Mutations in a minibinder against a DUF4440 domain-containing protein

The target is a bacterial DUF4440 domain-containing protein.

Target sequence: MSDINDIKKVISTWNNGLGCGDIERMIATCDPKVITVNNRQSATVGSQAIRDKYMPRIEMADITSGYDIEQLEVFGDVAVVVGRFYGEVKNKVTGEIGKSEGRLVLVYRRTEDGSWKMILDMDNNYA

Starting binder sequence: SSKREEIIRILKMLKKMIEEAAKKVKKNDDDDDDDDDDDELKEELEGLKRLYDAAFMGLMFNG

Folding the sequences together gives this model.
Amino acid sequence: MSDINDIKKVISTWNNGLGCGDIERMIATCDPKVITVNNRQSATVGSQAIRDKYMPRIEMADITSGYDIEQLEVFGDVAVVVGRFYGEVKNKVTGEIGKSEGRLVLVYRRTEDGSWKMILDMDNNYA
Amino acid sequence: SSKREEIIRILKMLKKMIEEAAKKVKKNDDDDDDDDDDDELKEELEGLKRLYDAAFMGLMFNG
Repeated sequence: MSDINDIKKVISTWNNGLGCGDIERMIATCDPKVITVNNRQSATVGSQAIRDKYMPRIEMADITSGYDIEQLEVFGDVAVVVGRFYGEVKNKVTGEIGKSEGRLVLVYRRTEDGSWKMILDMDNNYA
Repeated sequence: SSKREEIIRILKMLKKMIEEAAKKVKKNDDDDDDDDDDDELKEELEGLKRLYDAAFMGLMFNG
């Protein structure tokens, strides 16, 4: 299976985990020291930061997420993904729906067992 | 993180206030009393929901 297809599967695993509220499946796609960069916030490092960010969202919303890969480049054991994300959240208390979209930059690294793990997740919402 | 924690505290507080306001709306509907009181209670409930939605969107997109 090609590196490009392997990376696409890892991205899909993250998105499927988010859509079904499976935080452990999302974290399993990440390096233990994964860097997360969000709108106007300092970068965070590690799986606990991901839990802190996403667990409240999963608890309080029904989430649908999508993405388009515009560029995927593999440089040996490192891959860079540039694209767009699309998100929809439904408020579990009020039923209101919020939508967002933006830019997506992901970096993956090949591990010793040949699997790809996310080492950087940067998103930037459109205004 | 401290911003996210603050938003979560606000959401939890507002959720409780919404639940309490919803009970008042349901109790008043059962009494068949003054329609003006019903309107005020429903407006309060909807106001709380709007505040909840605003904080919710902050958590989802900025926290």

All structures and binding effects described here come from computation rather than experiment.

1. Against the starting design, M57W/N62E is predicted to give a poorer binder. Both positions lie in helix 2, where M57 rests against target G98 and N62 makes a backbone hydrogen bond to target Q41. The candidate cannot be placed reliably on the target, so its contacts are unknown. The bulk of tryptophan or the new negative charge could be responsible. The starting design is kept.

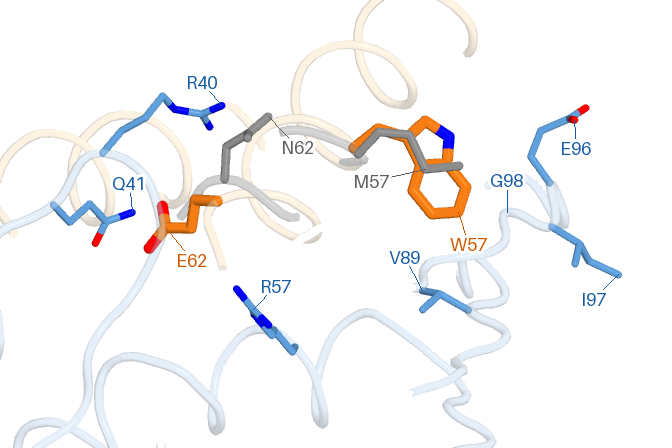
M57W/N62E, with old side chains in gray, new ones in orange, and target residues including Q41, R57 and G98 in blue. In every panel, a dashed line is a polar contact in that particular model; the description keeps to bonds found in a majority of the models.

2. The K15D/F61N substitution greatly reduces predicted affinity for the target. K15, in helix 1, lies against target V93, while the F61 ring, near the end of helix 2, covers target V89, G98, K99 and S100. No dependable binding geometry emerges for the candidate. Both replacements are shorter and polar, so lost nonpolar contact is a plausible cause at either site. Neither is retained.

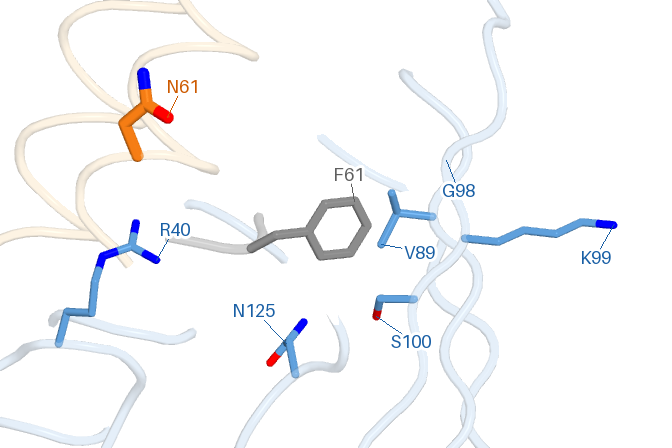
F61N, overlaid on the earlier design's pose, with target V89, G98, K99 and S100.

3. The G63A form of the binder is expected to grip the target more tightly. This last residue, in the loop after helix 2, only grazes target Q41 and R57 as either glycine or alanine, so the contacts do not explain the gain. Alanine allows less backbone freedom and may steady the end of the helix. The candidate becomes the best design so far.

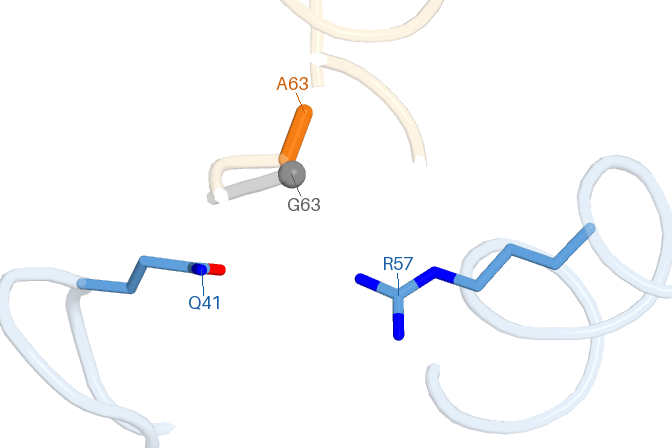
G63A with target Q41 and R57.

4. Compared with the best design so far, M57G is predicted to make a much poorer binder. It removes the side chain that meets target G98, and the binder's position becomes uncertain. Because the target's glycine has no side chain, the binder probably has to supply the reach here. Glycine may also weaken helix 2. M57 stays.

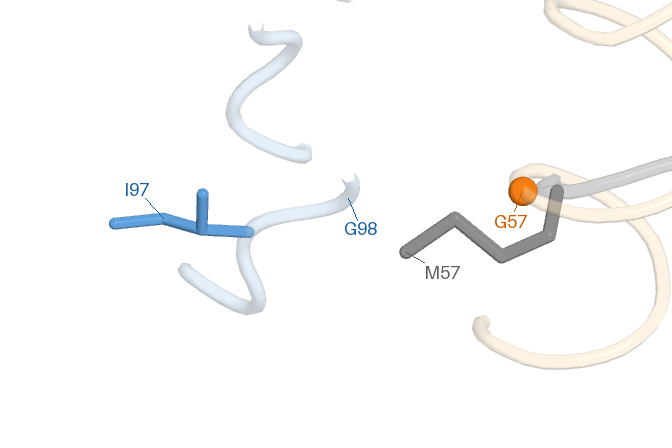
M57G, overlaid on the earlier design's pose, with target I97 and G98.

5. The L59P substitution sharply reduces computed affinity. L59, in helix 2, makes a backbone hydrogen bond to target R57, whereas the proline candidate has no well-defined placement. Proline lacks the amide hydrogen used in helical bonding and probably distorts the turn that presents binder M60 and F61 to the target. The mutation is dropped.

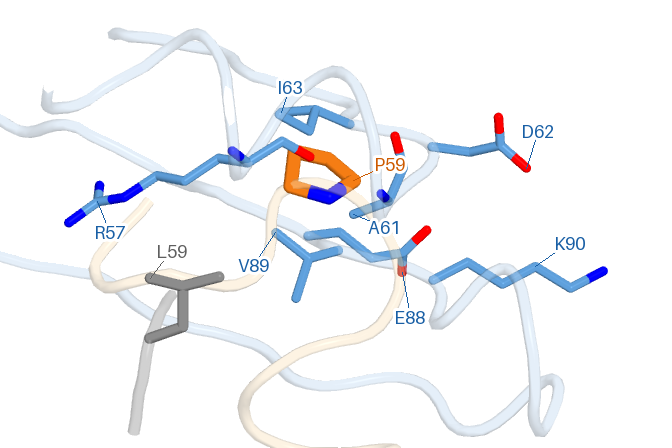
L59P, overlaid on the earlier design's pose, with target residues including R57, A61 and V89.

6. The L59A/F61A form is modelled to grip the target far less tightly, and yields no trustworthy complex. Alanine suits a helix and could in principle keep the backbone bond from position 59 to target R57. The loss therefore more likely reflects missing hydrophobic bulk, including the ring that spans target V89 and G98 to S100, although the two effects cannot be separated. Both original residues are kept.

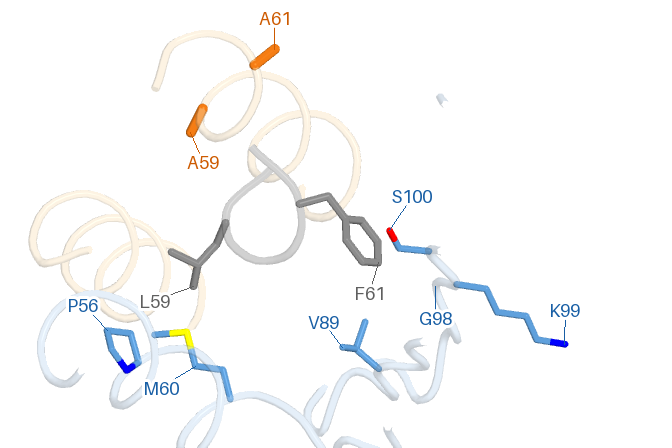
L59A/F61A, overlaid on the earlier design's pose, with target P56, M60, V89 and G98 to S100.

7. Against the best design so far, K12R/Y52H is predicted to give a better binder. In helix 1, K12 has no lasting contact with the target, but R12 forms a salt bridge with target E59. In helix 2, Y52 leans on target N91, V93 and T94; the smaller histidine keeps the latter two contacts and hydrogen-bonds to target N91. Binder F56 also gains contact with target K90, and binder L59 with target P56 and M60, suggesting a closer fit. Either mutation could account for the gain, and both are carried forward with G63A.

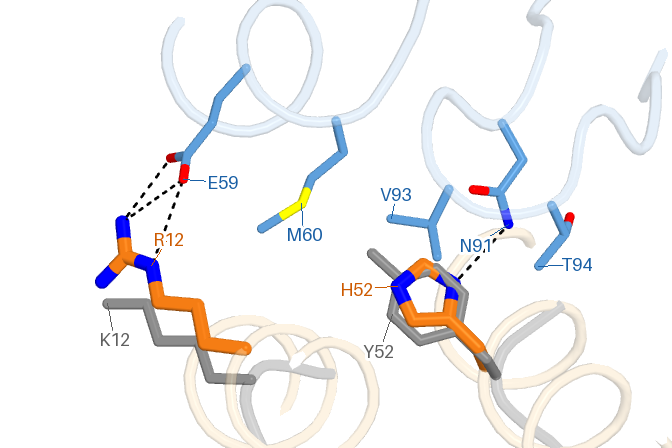
K12R/Y52H with target E59, M60, N91, V93 and T94.

8. The L59Q/F61L substitution greatly reduces predicted affinity, leaving the binding arrangement unresolved. L59 now sits against target P56 and M60, a nonpolar surface that probably suits glutamine poorly. Leucine at position 61 remains hydrophobic but may not reproduce the ring's fit over target V89 and G98 to S100. The share of each is unknown, and neither is adopted.

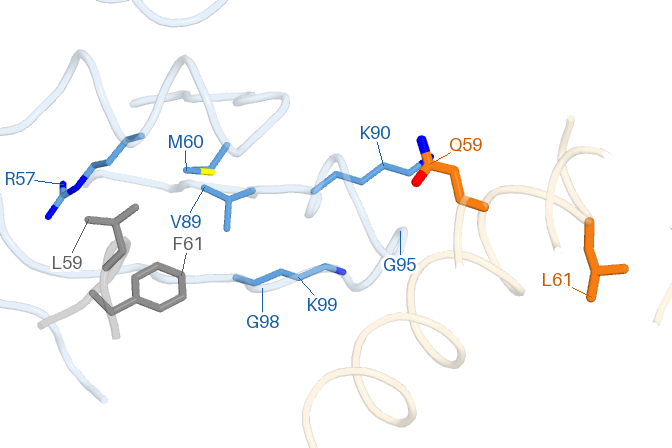
L59Q/F61L, overlaid on the earlier design's pose, with target residues including R57, M60, V89 and G98.

9. The D53N form is predicted to hold the target more tightly. D53, in helix 2, hydrogen-bonds to target N91 and T94 but places a negative charge beside target E96. Asparagine has nearly the same shape and preserves those bonds, along with the packing against target T94 and E96. Relief of charge repulsion is thus the likely explanation. D53N joins the best design so far.

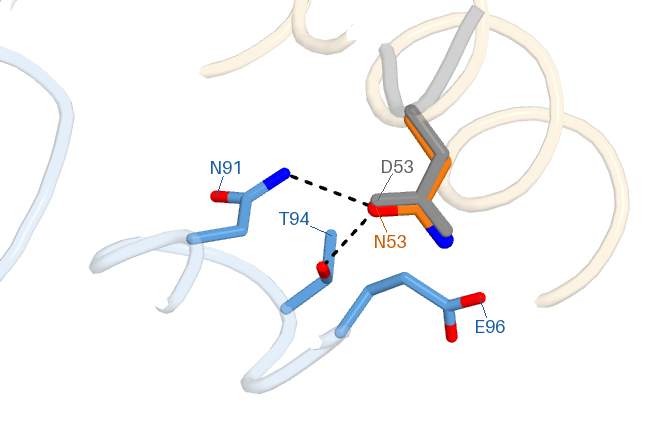
D53N with target N91, T94 and E96.

10. Relative to the best design so far, M60V is predicted to leave a much poorer binder. The binder's M60 extends from helix 2 to target R57, M60, A61 and V89. Valine keeps the backbone hydrogen bond to target R57 but otherwise meets only target V89, and neighboring L59 loses its own backbone bond to target R57. A short, branched side chain appears unable to fill the space that methionine occupies. Methionine is retained.

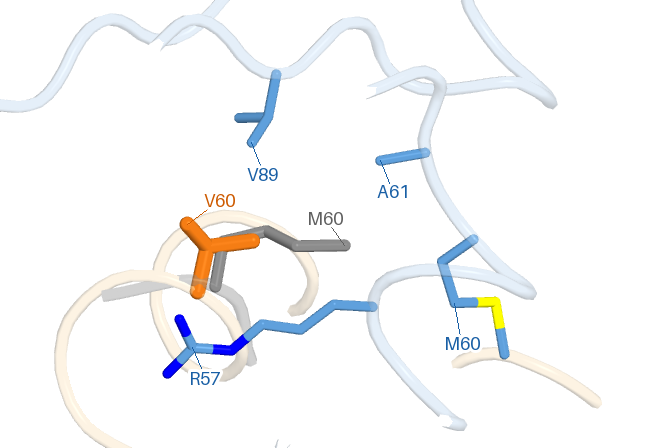
Binder mutation M60V with target R57, M60, A61 and V89.

11. The L11E substitution reduces modelled affinity. Both leucine and glutamate at this helix 1 position touch target M60, but the candidate loses the salt bridge between binder R12 and target E59. A carboxylate is probably a poor partner for the nonpolar methionine, and it may also disturb the adjacent charge pair. L11 stays.

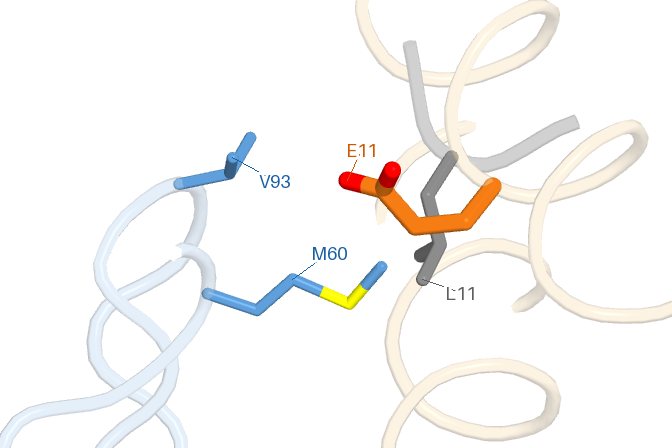
L11E with target M60 and V93.

12. The N53K/L59F form is expected to grip the target far less tightly. K53 gains a salt bridge with target E96 but gives up the hydrogen bonds to target N91 and T94. F59 lies against target P56, R57 and M60, yet binder positions 59 and 60 both lose their backbone bonds to target R57. In helix 1, R4 trades its packing against target D52 and K53 for hydrogen bonds to their backbone, and approaches the like charge of target R57. The new interactions apparently fail to offset these disruptions, and the pair is discarded.

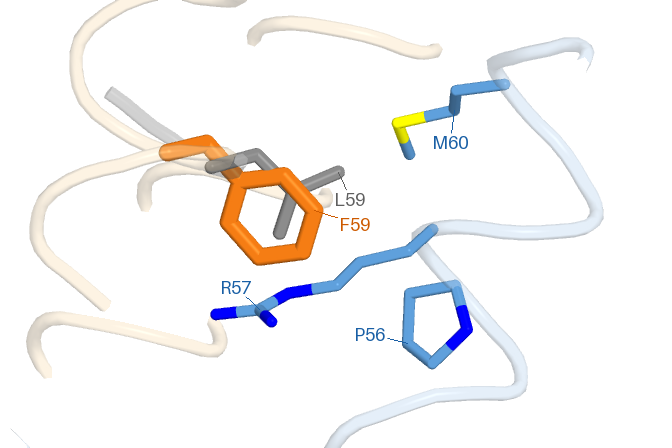
L59F with target P56, R57 and M60.

13. Against the best design so far, R12K/F61I is predicted to leave binding about unchanged. K12 loses the salt bridge with target E59. I61 gives up the ring's contacts, instead touching target N125 and making a backbone hydrogen bond to target N39. Elsewhere, binder R4 bonds to the backbone of target D52, I8 reaches target M60, and M57 reaches target V89. Meanwhile, binder I18 parts from target V93, and binder L59 and M60 from target M60. Gains and losses may cancel, so neither R12 nor F61 appears indispensable. The candidate is not taken forward.

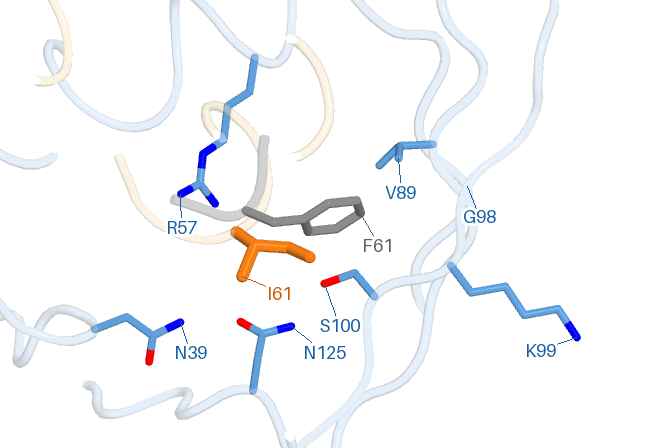
F61I with target residues including N39, V89, G98 to S100 and N125.

14. The I8V/A22Q substitution, in helix 1, is essentially neutral for predicted affinity. V8 keeps the contact that isoleucine makes with target P56 and adds target M60, while position 22 has no persistent target contact in either form. A slightly smaller hydrophobic residue seems adequate at position 8. The best design so far is unchanged.

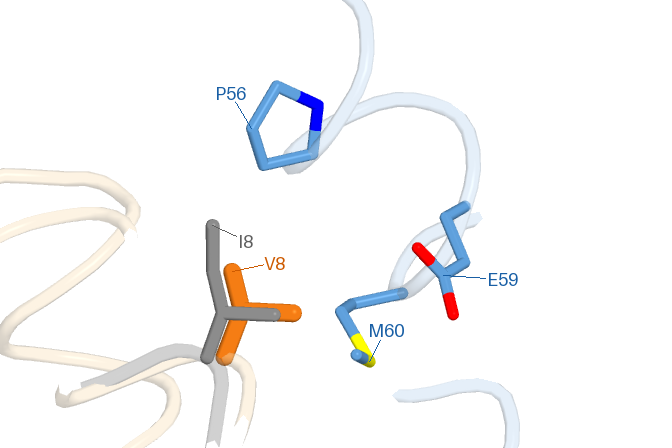
I8V with target P56, E59 and M60.

15. The D36E form is computed to grip the target about as tightly. Neither residue at this helix 2 position engages the target consistently, and the charge is conserved, which probably explains the lack of effect. D36 is kept.

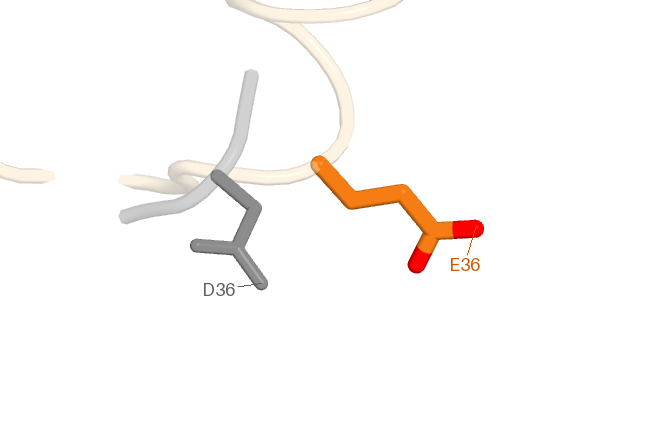
D36E, with no target residue near enough to be drawn.

16. Compared with the best design so far, K49Q/N53D is predicted to give a much poorer binder. K49, in helix 2, rests against target T94, and N53 hydrogen-bonds to target N91 and T94; the candidate cannot be positioned with confidence. Aspartate presumably restores the repulsion with target E96. However, earlier designs form a defined complex with D53, so losing the nearby positive charge of K49 may compound the penalty. Neither mutation is retained.

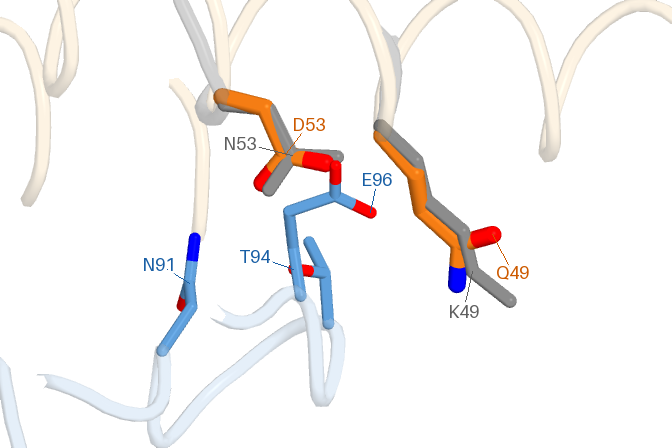
K49Q/N53D, overlaid on the earlier design's pose, with target N91, T94 and E96.

The best design overall is candidate 9, which carries K12R/Y52H/D53N/G63A. It is predicted to bind far better than the starting design, and its interface is modelled with confidence.

Final binder sequence: SSKREEIIRILRMLKKMIEEAAKKVKKNDDDDDDDDDDDELKEELEGLKRLHNAAFMGLMFNA

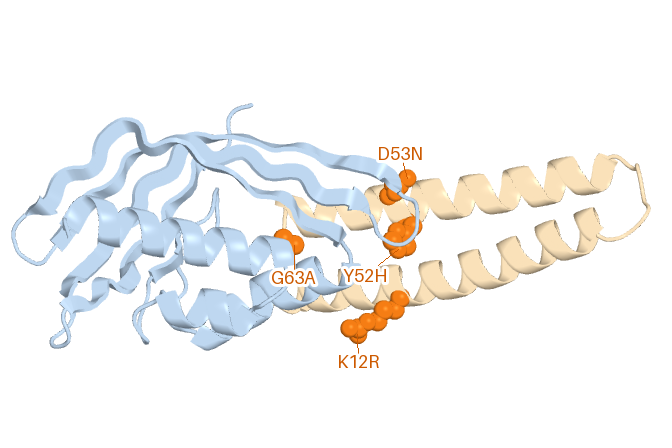
The final complex, with the target in pale blue, the binder in pale orange and the side chains of K12R/Y52H/D53N/G63A as orange spheres.

The predictions favor a substantial hydrophobic cluster at the end of helix 2. Binder F56 and M60 cover the surface around target M60, A61 and V89, with the long methionine preferred to valine. Methionine suits position 57, opposite target G98, and leucine suits position 59, where the backbone joins that of position 60 in bonding to target R57. Position 61 is well served by phenylalanine, although isoleucine is tolerated alongside R12K.

Beside this cluster, the predictions favor neutral hydrogen-bonding partners for target N91 and T94, most clearly N53, with K49 retained nearby. H52 and R12, the latter facing target E59, are supported as a pair. Helix 1 does well with nonpolar residues at positions 8 and 11, against target P56 and M60, and alanine is preferred to glycine at position 63. The predictions argue against negative charge at positions 11 and 53, glycine or proline within the contacting turns of helix 2, and changes that strip the hydrophobic cluster or trade its neighboring hydrogen bonds for a salt bridge.